Student: The target is tartronate semialdehyde reductase, a bacterial enzyme. Its sequence is: MALNIAAMSEALTLATKAGVNPDLVYQAIRGGLAGSTVLDAKAPMVMDRNFKPGFRIDLHIKDLANALDTSHGVGAQLPLTAAVMEMMQALRADGLGTADHSALACYYEKLAKVEVTR

The starting design is a helical minibinder of 74 residues: SSFALEIFMAAMLLIHAYFAIRRLLAEQNGGSDEEFRRIRREFRETLEALEEEAREVLNEDDLEEFLEALRKVQ

Predicted complex (target, then binder):
């Protein structure tokens, strides 16, 4: 789930920065994903600036911590999961710990200096 | 259910989104029929490469889930 939300956030931010309407990108890709339920639940939230949870960033941080602890225990490396953990930690430090985890898009928006809207 | 499957699903999303952006930009800028054909061809080729990697890495159950999602993209 975390990697799919991160990928979604990157794609919508890239579209916005490139001058493409992110809603058109969402419509183009929504039919092509297994578990398009996550995209359909979260992409509208980002574009509509509605970050009422859902699933809070604070709770997702706990899930990512558990995944990383497990991977370290078995000697597996999850560099993408670790990166998403750091992104969520940065958002929590900004006061978004109680926001829906789709607010992960705000991390990308801050770097690109755009806001994903429809 | 594995982390590998999650990686391949995220890659498929990004590939799909990247080529959607290229297509939409070409539409906005009055792109030629040749440009649209090139974008579609490169999209298929990129997805085929991802599928080949998925077949080498994913277990049987995860591969079936990935392939079902891939069919919906094409």
């Amino acid at each position: 789930m975390a990697l799919n939300i991160a990928a979604m956030s990157e794609a919508l931010t890239l579209a916005t920065k490139a001058g493409v309407n992110p809603d058109l990108v969402y419509q183009a890709i929504r039919g092509g994903l297994a578990g398009s339920t996550v995209l359909d639940a979260k992409a509208p939230m980002v574009m509509d600036r509605n970050f009422k949870p859902g699933f809070r960033i604070d709770l997702h941080i706990k899930d990512l911590a558990n995944a990383l602890d497990t991977s370290h225990g078995v000697g597996a490396q999850l560099p993408l999961t670790a990166a998403v953990m750091e992104m969520m930690q940065a958002l929590r430090a900004d006061g978004l710990g109680t926001a829906d985890h789709s607010a992960l898009a705000c991390y990308y928006e801050k770097l690109a200096k755009v806001e994903v809207t429809r | 259910s594995s982390f590998a499957l999650e990686i391949f699903m995220a890659a498929m999303l990004l590939i799909h989104a990247y080529f959607a952006i290229r297509r939409l930009l070409a539409e906005q800028n009055g792109g030629s029929d040749e440009e649209f054909r090139r974008i579609r061809r490169e999209f298929r080729e990129t997805l085929e490469a991802l599928e080949e990697e998925a077949r080498e890495v994913l277990n049987e159950d995860d591969l079936e889930e990935f392939l079902e999602a891939l069919r919906k993209v094409q």

What is the site like?

Tutor: It is largely nonpolar. Target helices supply Leu3, Ala7, Val25, Ile29 and Leu80, while loops add Val20, Leu78 and the stretch from Gly31 to Ala34. The binder lays its first helix across this surface, and its third helix reaches target Gly32 and Ala34. All structures and outcomes here are computed, and none has been checked by experiment.

Student: The first trial is Ala69Gly. What does losing that methyl group do?

Tutor: Binder Ala69, in the third helix, rests against target Ala34. Predicted binding is about the same with glycine, so the starting design stays. Gly69 only grazes target Leu33, which suggests that the alanine's contact contributes little.

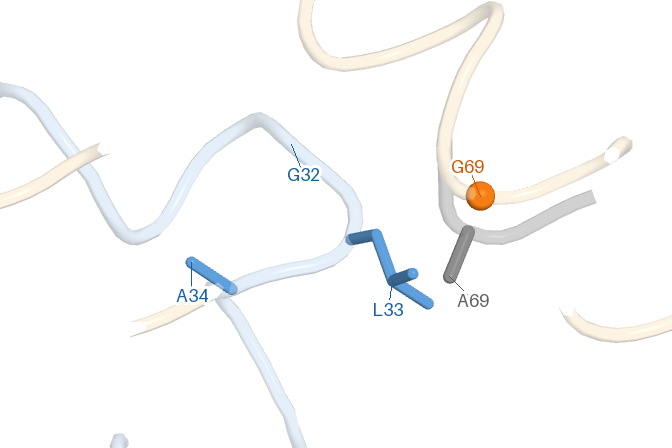
Ala69Gly is shown near target Gly32, Leu33 and Ala34, with the old side chain in gray, the new one in orange and target residues in blue. Only one of the repeated predictions is pictured each time, with dashes for its possible hydrogen bonds; only those that persist from model to model count as bonds in the text.

Student: What about Phe3Tyr together with Met9Gln?

Tutor: Both sit in the first helix, Phe3 against target Leu78 and Met9 against target Ala34. The pair is predicted to bind more tightly and becomes the best design so far. Tyr3 keeps the Leu78 contact, adds target Leu3 and hydrogen-bonds to the backbone of target Leu80. Gln9 only brushes target Asn4, and binder Ala10 loses its packing against target Leu3. A ring that also offers a hydroxyl is a plausible source of the gain, but neither mutation is tested alone.

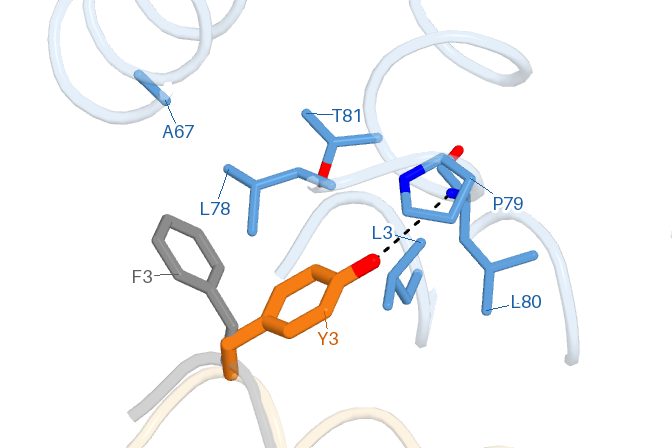
Phe3Tyr is shown with target Leu3, Leu78, Pro79 and Leu80.

Student: How do His16Met and Lys72Leu fare on that design?

Tutor: Binder His16 hydrogen-bonds to the backbone of target Ala28 and leans on Ile29, while binder Lys72 lies against target Gly32. Predicted binding hardly changes, and neither mutation is kept. Met16 touches target Ile29, Gly32 and Leu33, and Leu72 scarcely reaches Gly32. The wider nonpolar contact may offset what is given up.

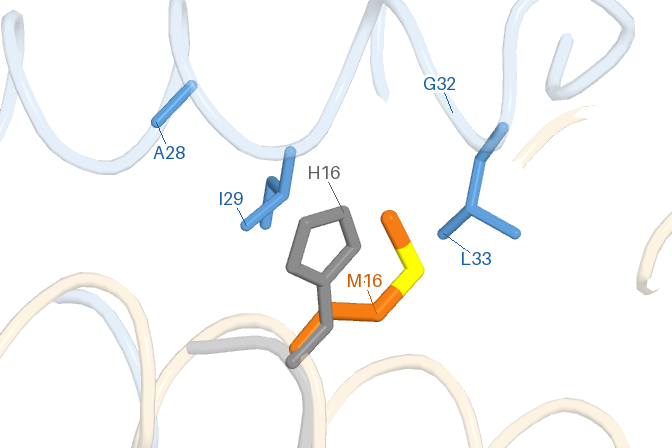
His16Met is shown with target Ala28, Ile29, Gly32 and Leu33.

Student: And Tyr3Leu with Ala69Leu?

Tutor: Tyr3 contacts target Leu3, Leu78 and the Leu80 backbone, and Ala69 now just skims target Gly32. This variant is predicted to bind more weakly and is dropped. The leucine at binder position 3 retains only Leu78, while Leu69 meets target Ala34. Leucine's side chain is shorter than tyrosine's and cannot hydrogen-bond, which probably matters, though position 69 may share in the result.

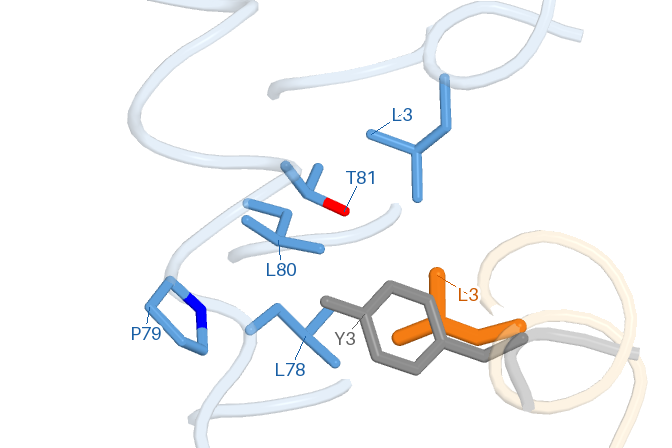
Binder Tyr3Leu is shown with target Leu3, Leu78 and Leu80.

Student: What happens with Glu6Asn and Ala69Gln?

Tutor: Binder Glu6 hydrogen-bonds to the backbone of target Met1, Ala2 and Leu3 and also packs against that leucine. Ala69 has its faint contact with target Gly32. Modelled binding is essentially level, so the best design so far stands. Asn6 only grazes target Leu3 and Asn4, and Gln69 settles against target Ala34. Either the glutamate's hydrogen bonds are worth less than they appear, or the glutamine compensates.

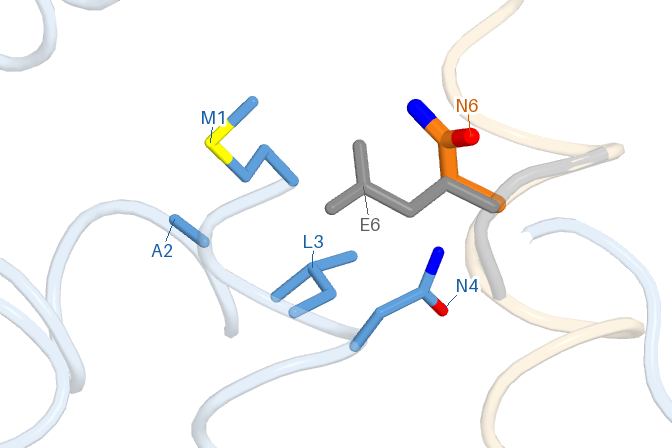
Glu6Asn is shown with target Met1, Ala2, Leu3 and Asn4.

Student: What does Thr46Ser do?

Tutor: Thr46 is in the binder's second helix and makes no lasting contact with the target. Predicted binding is much the same, and threonine stays. Serine makes no lasting contact either, so this small change seems to leave the interface alone.

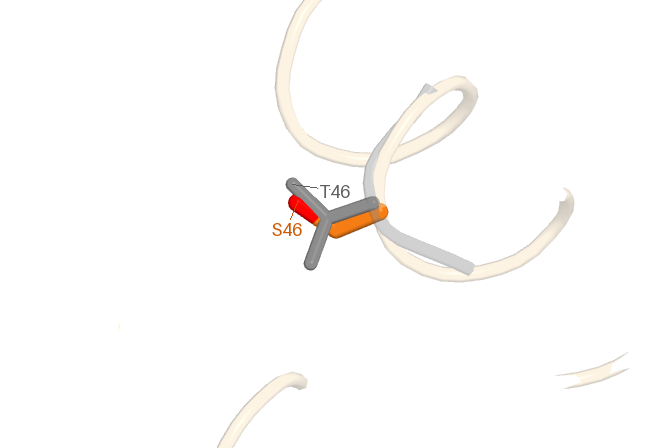
Thr46Ser is shown, with no target residue near enough to draw.

Student: How about Glu6Pro with Arg23Pro?

Tutor: Both are in the first helix, where Glu6 bonds to the start of the target chain and Arg23 lightly touches target Ala28. The design is predicted to bind far more weakly and is discarded. Pro6 only brushes target Leu3 and Asn4, and Pro23 has no persistent contact. The Asn6 variant loses the same hydrogen bonds without this penalty, so the likelier cause is distortion of the helix. Proline lacks the backbone amide hydrogen that a helix uses to hold its shape.

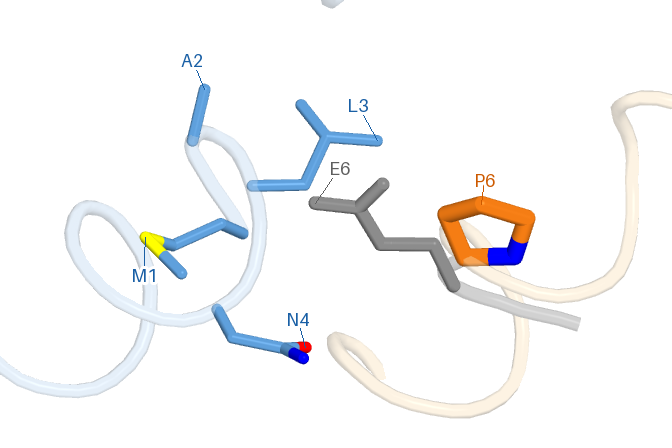
Glu6Pro is shown with target Met1, Ala2, Leu3 and Asn4.

Student: What comes of Ala10Gly and Leu25Glu?

Tutor: Binder Ala10 sits lightly against target Leu3, Asn4 and Ala7, and binder Leu25 packs against target Val20. The pair is predicted to bind more weakly, so it is left behind. Gly10 still grazes Asn4 and Ala7, and Glu25 still meets Val20, so the contacts alone explain little. Glycine may loosen the helix, or a charged group may sit poorly beside valine.

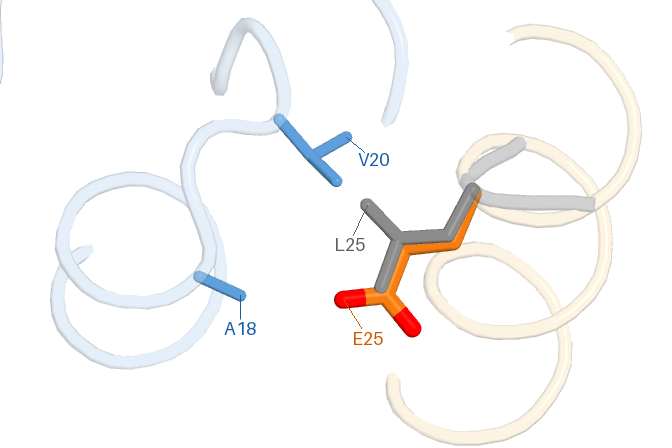
Leu25Glu is shown with target Ala18 and Val20.

Student: And Leu13Tyr with Lys72His?

Tutor: Binder Leu13 nestles among target Ala7, Met8, Ile29 and Leu33, and Lys72 lies on target Gly32. With these mutations the binder is predicted to bind far more weakly, and neither is kept. Tyr13 retains Leu33 but otherwise meets target Asn4, Ser36 and Leu39, hydrogen-bonding to the serine. His72 moves to target Ala34. Tyrosine may be too large for the leucine's nonpolar niche, with the new hydrogen bond a poor trade, although His72 could also contribute.

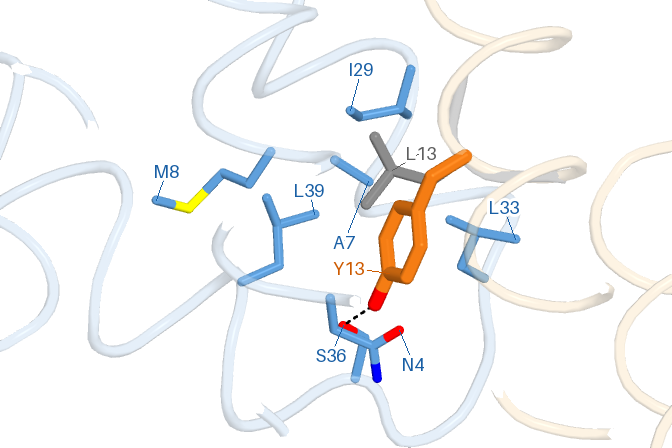
Leu13Tyr is shown with target Asn4, Ala7, Met8, Ile29, Leu33, Ser36 and Leu39.

Student: What about Tyr3Ser with Leu13Ile?

Tutor: Tyr3 engages target Leu3, Leu78 and Leu80, while Leu13 occupies that same niche. The result is predicted to bind more weakly than the best design so far, which stays. Ser3 hardly reaches Leu78. Ile13 touches target Asn4, Ala7 and Leu33 but gives up Met8 and Ile29. Elsewhere, binder Ala10 gains target Leu3 and binder Leu14 gains target Glu10, evidently without making up the difference. The missing ring, isoleucine's different branching or both could be responsible.

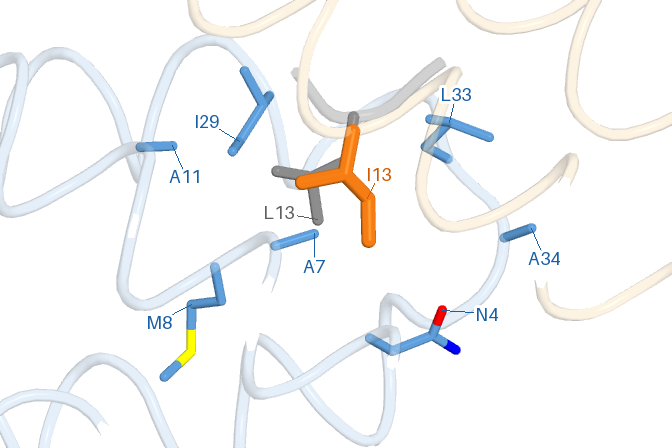
Leu13Ile is shown with target Asn4, Ala7, Met8, Ile29 and Leu33.

Student: What does His16Met do by itself?

Tutor: His16 again starts out touching target Ile29 and bonded to the Ala28 backbone. Predicted binding is about unchanged, and histidine remains. Met16 spreads over target Ile29, Gly32 and Leu33, while binder Ala17 loses its contact with Ile29. The hydrogen bond therefore looks replaceable, at least by a flexible nonpolar side chain.

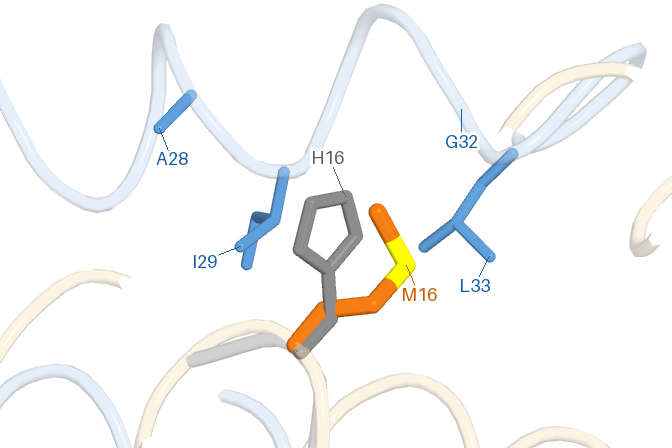
His16Met is shown beside target Ala28, Ile29, Gly32 and Leu33.

Student: How does the trial with Ala11Arg and Asp61Glu turn out?

Tutor: Binder Ala11 is in the first helix and Asp61 in the third, and neither has a lasting target contact. This design is predicted to bind more tightly, so both mutations join Tyr3 and Gln9 in the best design so far. Arg11 and Glu61 make no lasting target contact either, leaving the gain unexplained by the interface. An effect within the binder is possible, since glutamate generally suits helices better than aspartate, but that is conjecture.

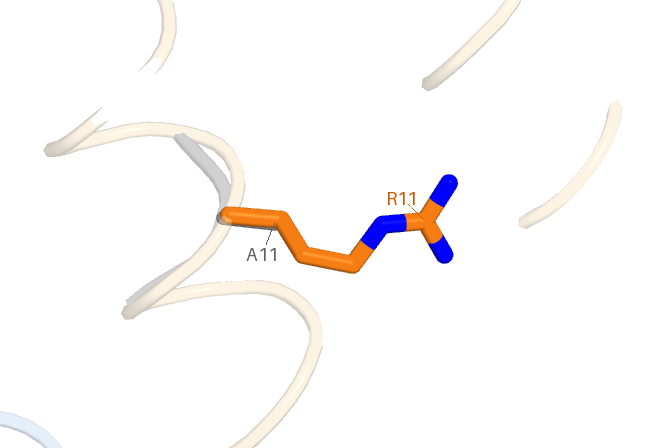
Binder Ala11Arg is shown, with no target residue close enough to appear.

Student: And Ile7Val?

Tutor: Binder Ile7, in the first helix, packs against target Leu80. The valine version is predicted to bind more tightly and is carried forward. Val7 touches the same leucine, so no new partner accounts for it. The gain does belong to this mutation, since it comes alone, and perhaps the smaller side chain fits more comfortably.

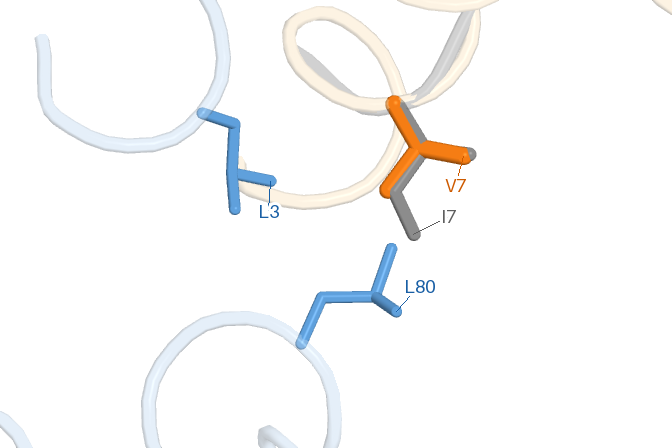
Ile7Val is shown with target Leu3 and Leu80.

Student: What happens with Glu6Tyr and His16Tyr?

Tutor: In the best design so far, Glu6 lies against target Met1 and Leu3 and bonds to the Leu3 backbone, while His16 rests on target Ile29. The double mutant is predicted to bind far more weakly and is set aside. Tyr6 only skims target Met1, Leu3 and Asn4, and Tyr16 contacts target Ile29 and Gly32. Both positions tolerate another residue in earlier trials, so bulky rings may be hard to accommodate at one or both.

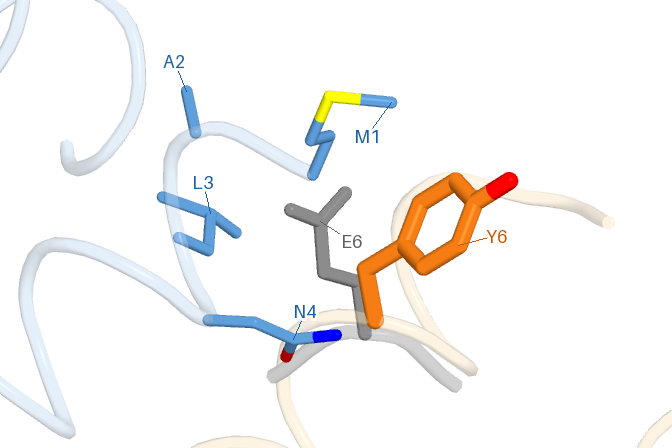
Glu6Tyr is shown with target Met1, Ala2, Leu3 and Asn4.

Student: What about Glu53Ala?

Tutor: Glu53, in the binder's second helix, has no persistent target contact. Computed binding stays about level, and the mutation is not adopted. Ala53 also makes none. Binder Leu13 picks up target Leu33 while binder Ala17 loses target Ala11, shifts that may cancel or simply matter little.

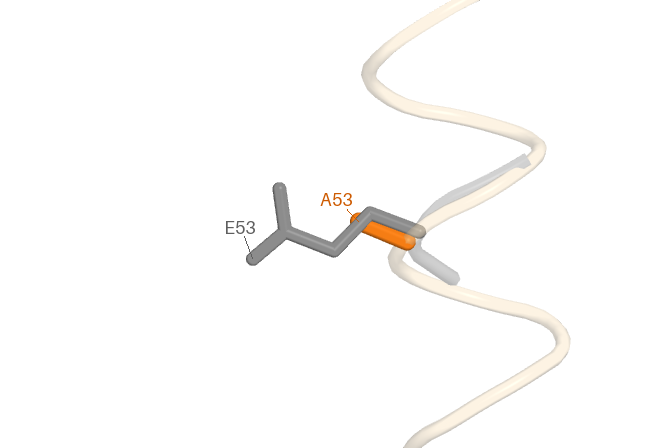
Glu53Ala is shown, with no target residue within drawing range.

Student: How do Tyr3Leu and Ala20Val fare?

Tutor: Tyr3 still contacts target Leu3, Leu78 and the Leu80 backbone, and binder Ala20 brushes target Ala28 and Ile29. The variant is predicted to bind more weakly and is not kept. The new leucine again holds only Leu78. Binder Val20 packs against target Val25 and Ala28, but binder Leu14 and Ala17 lose target Ala11, and binder Leu24 loses target Val25. Removing tyrosine probably costs something, as before, and valine may also nudge the helix away.

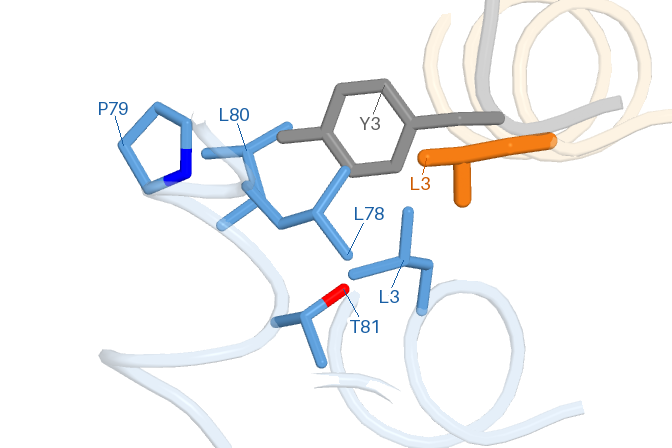
Binder Tyr3Leu is shown beside target Leu3, Leu78, Pro79 and Leu80.

Student: Which design is best overall?

Tutor: The one carrying Phe3Tyr, Ile7Val, Met9Gln, Ala11Arg and Asp61Glu. It is predicted to bind far more tightly than the start, with a confidently modelled interface. Its sequence is: SSYALEVFQARMLLIHAYFAIRRLLAEQNGGSDEEFRRIRREFRETLEALEEEAREVLNEEDLEEFLEALRKVQ

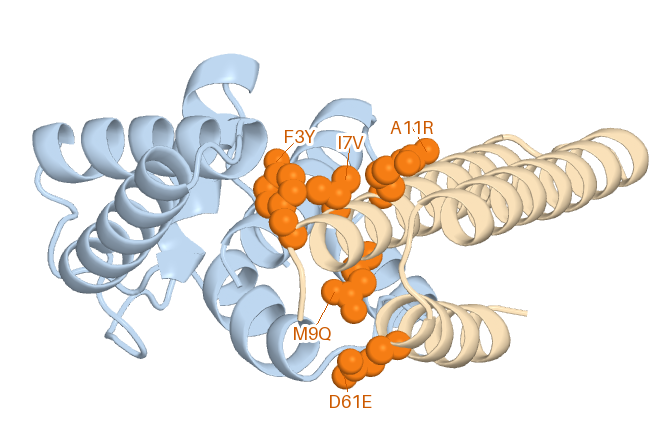
The whole final complex is shown with the target in pale blue, the binder in pale orange and the side chains that differ from the start as orange spheres.

Student: So what does this target want from a binder?

Tutor: The predictions favor an unbroken first helix with a mostly nonpolar face. At one end they favor Tyr3, which combines packing with a hydrogen bond to the target backbone, and valine over isoleucine at position 7. In the middle they favor Leu13 against target Ala7, Met8 and Ile29. Binder Leu14, Ala17, Ile21, Leu24 and Leu25 extend that face, though most are never varied. Position 16 accepts histidine or methionine, and position 6 glutamate or, alongside Gln69, asparagine. Arg11 and Glu61 are favored as a pair, for unclear reasons.

The predictions lean against leucine or serine at position 3, prolines in the first helix, tyrosine at 6, 13 or 16, and Gly10 combined with Glu25. Each of those warnings comes from paired mutations, so the share of any single residue remains an inference.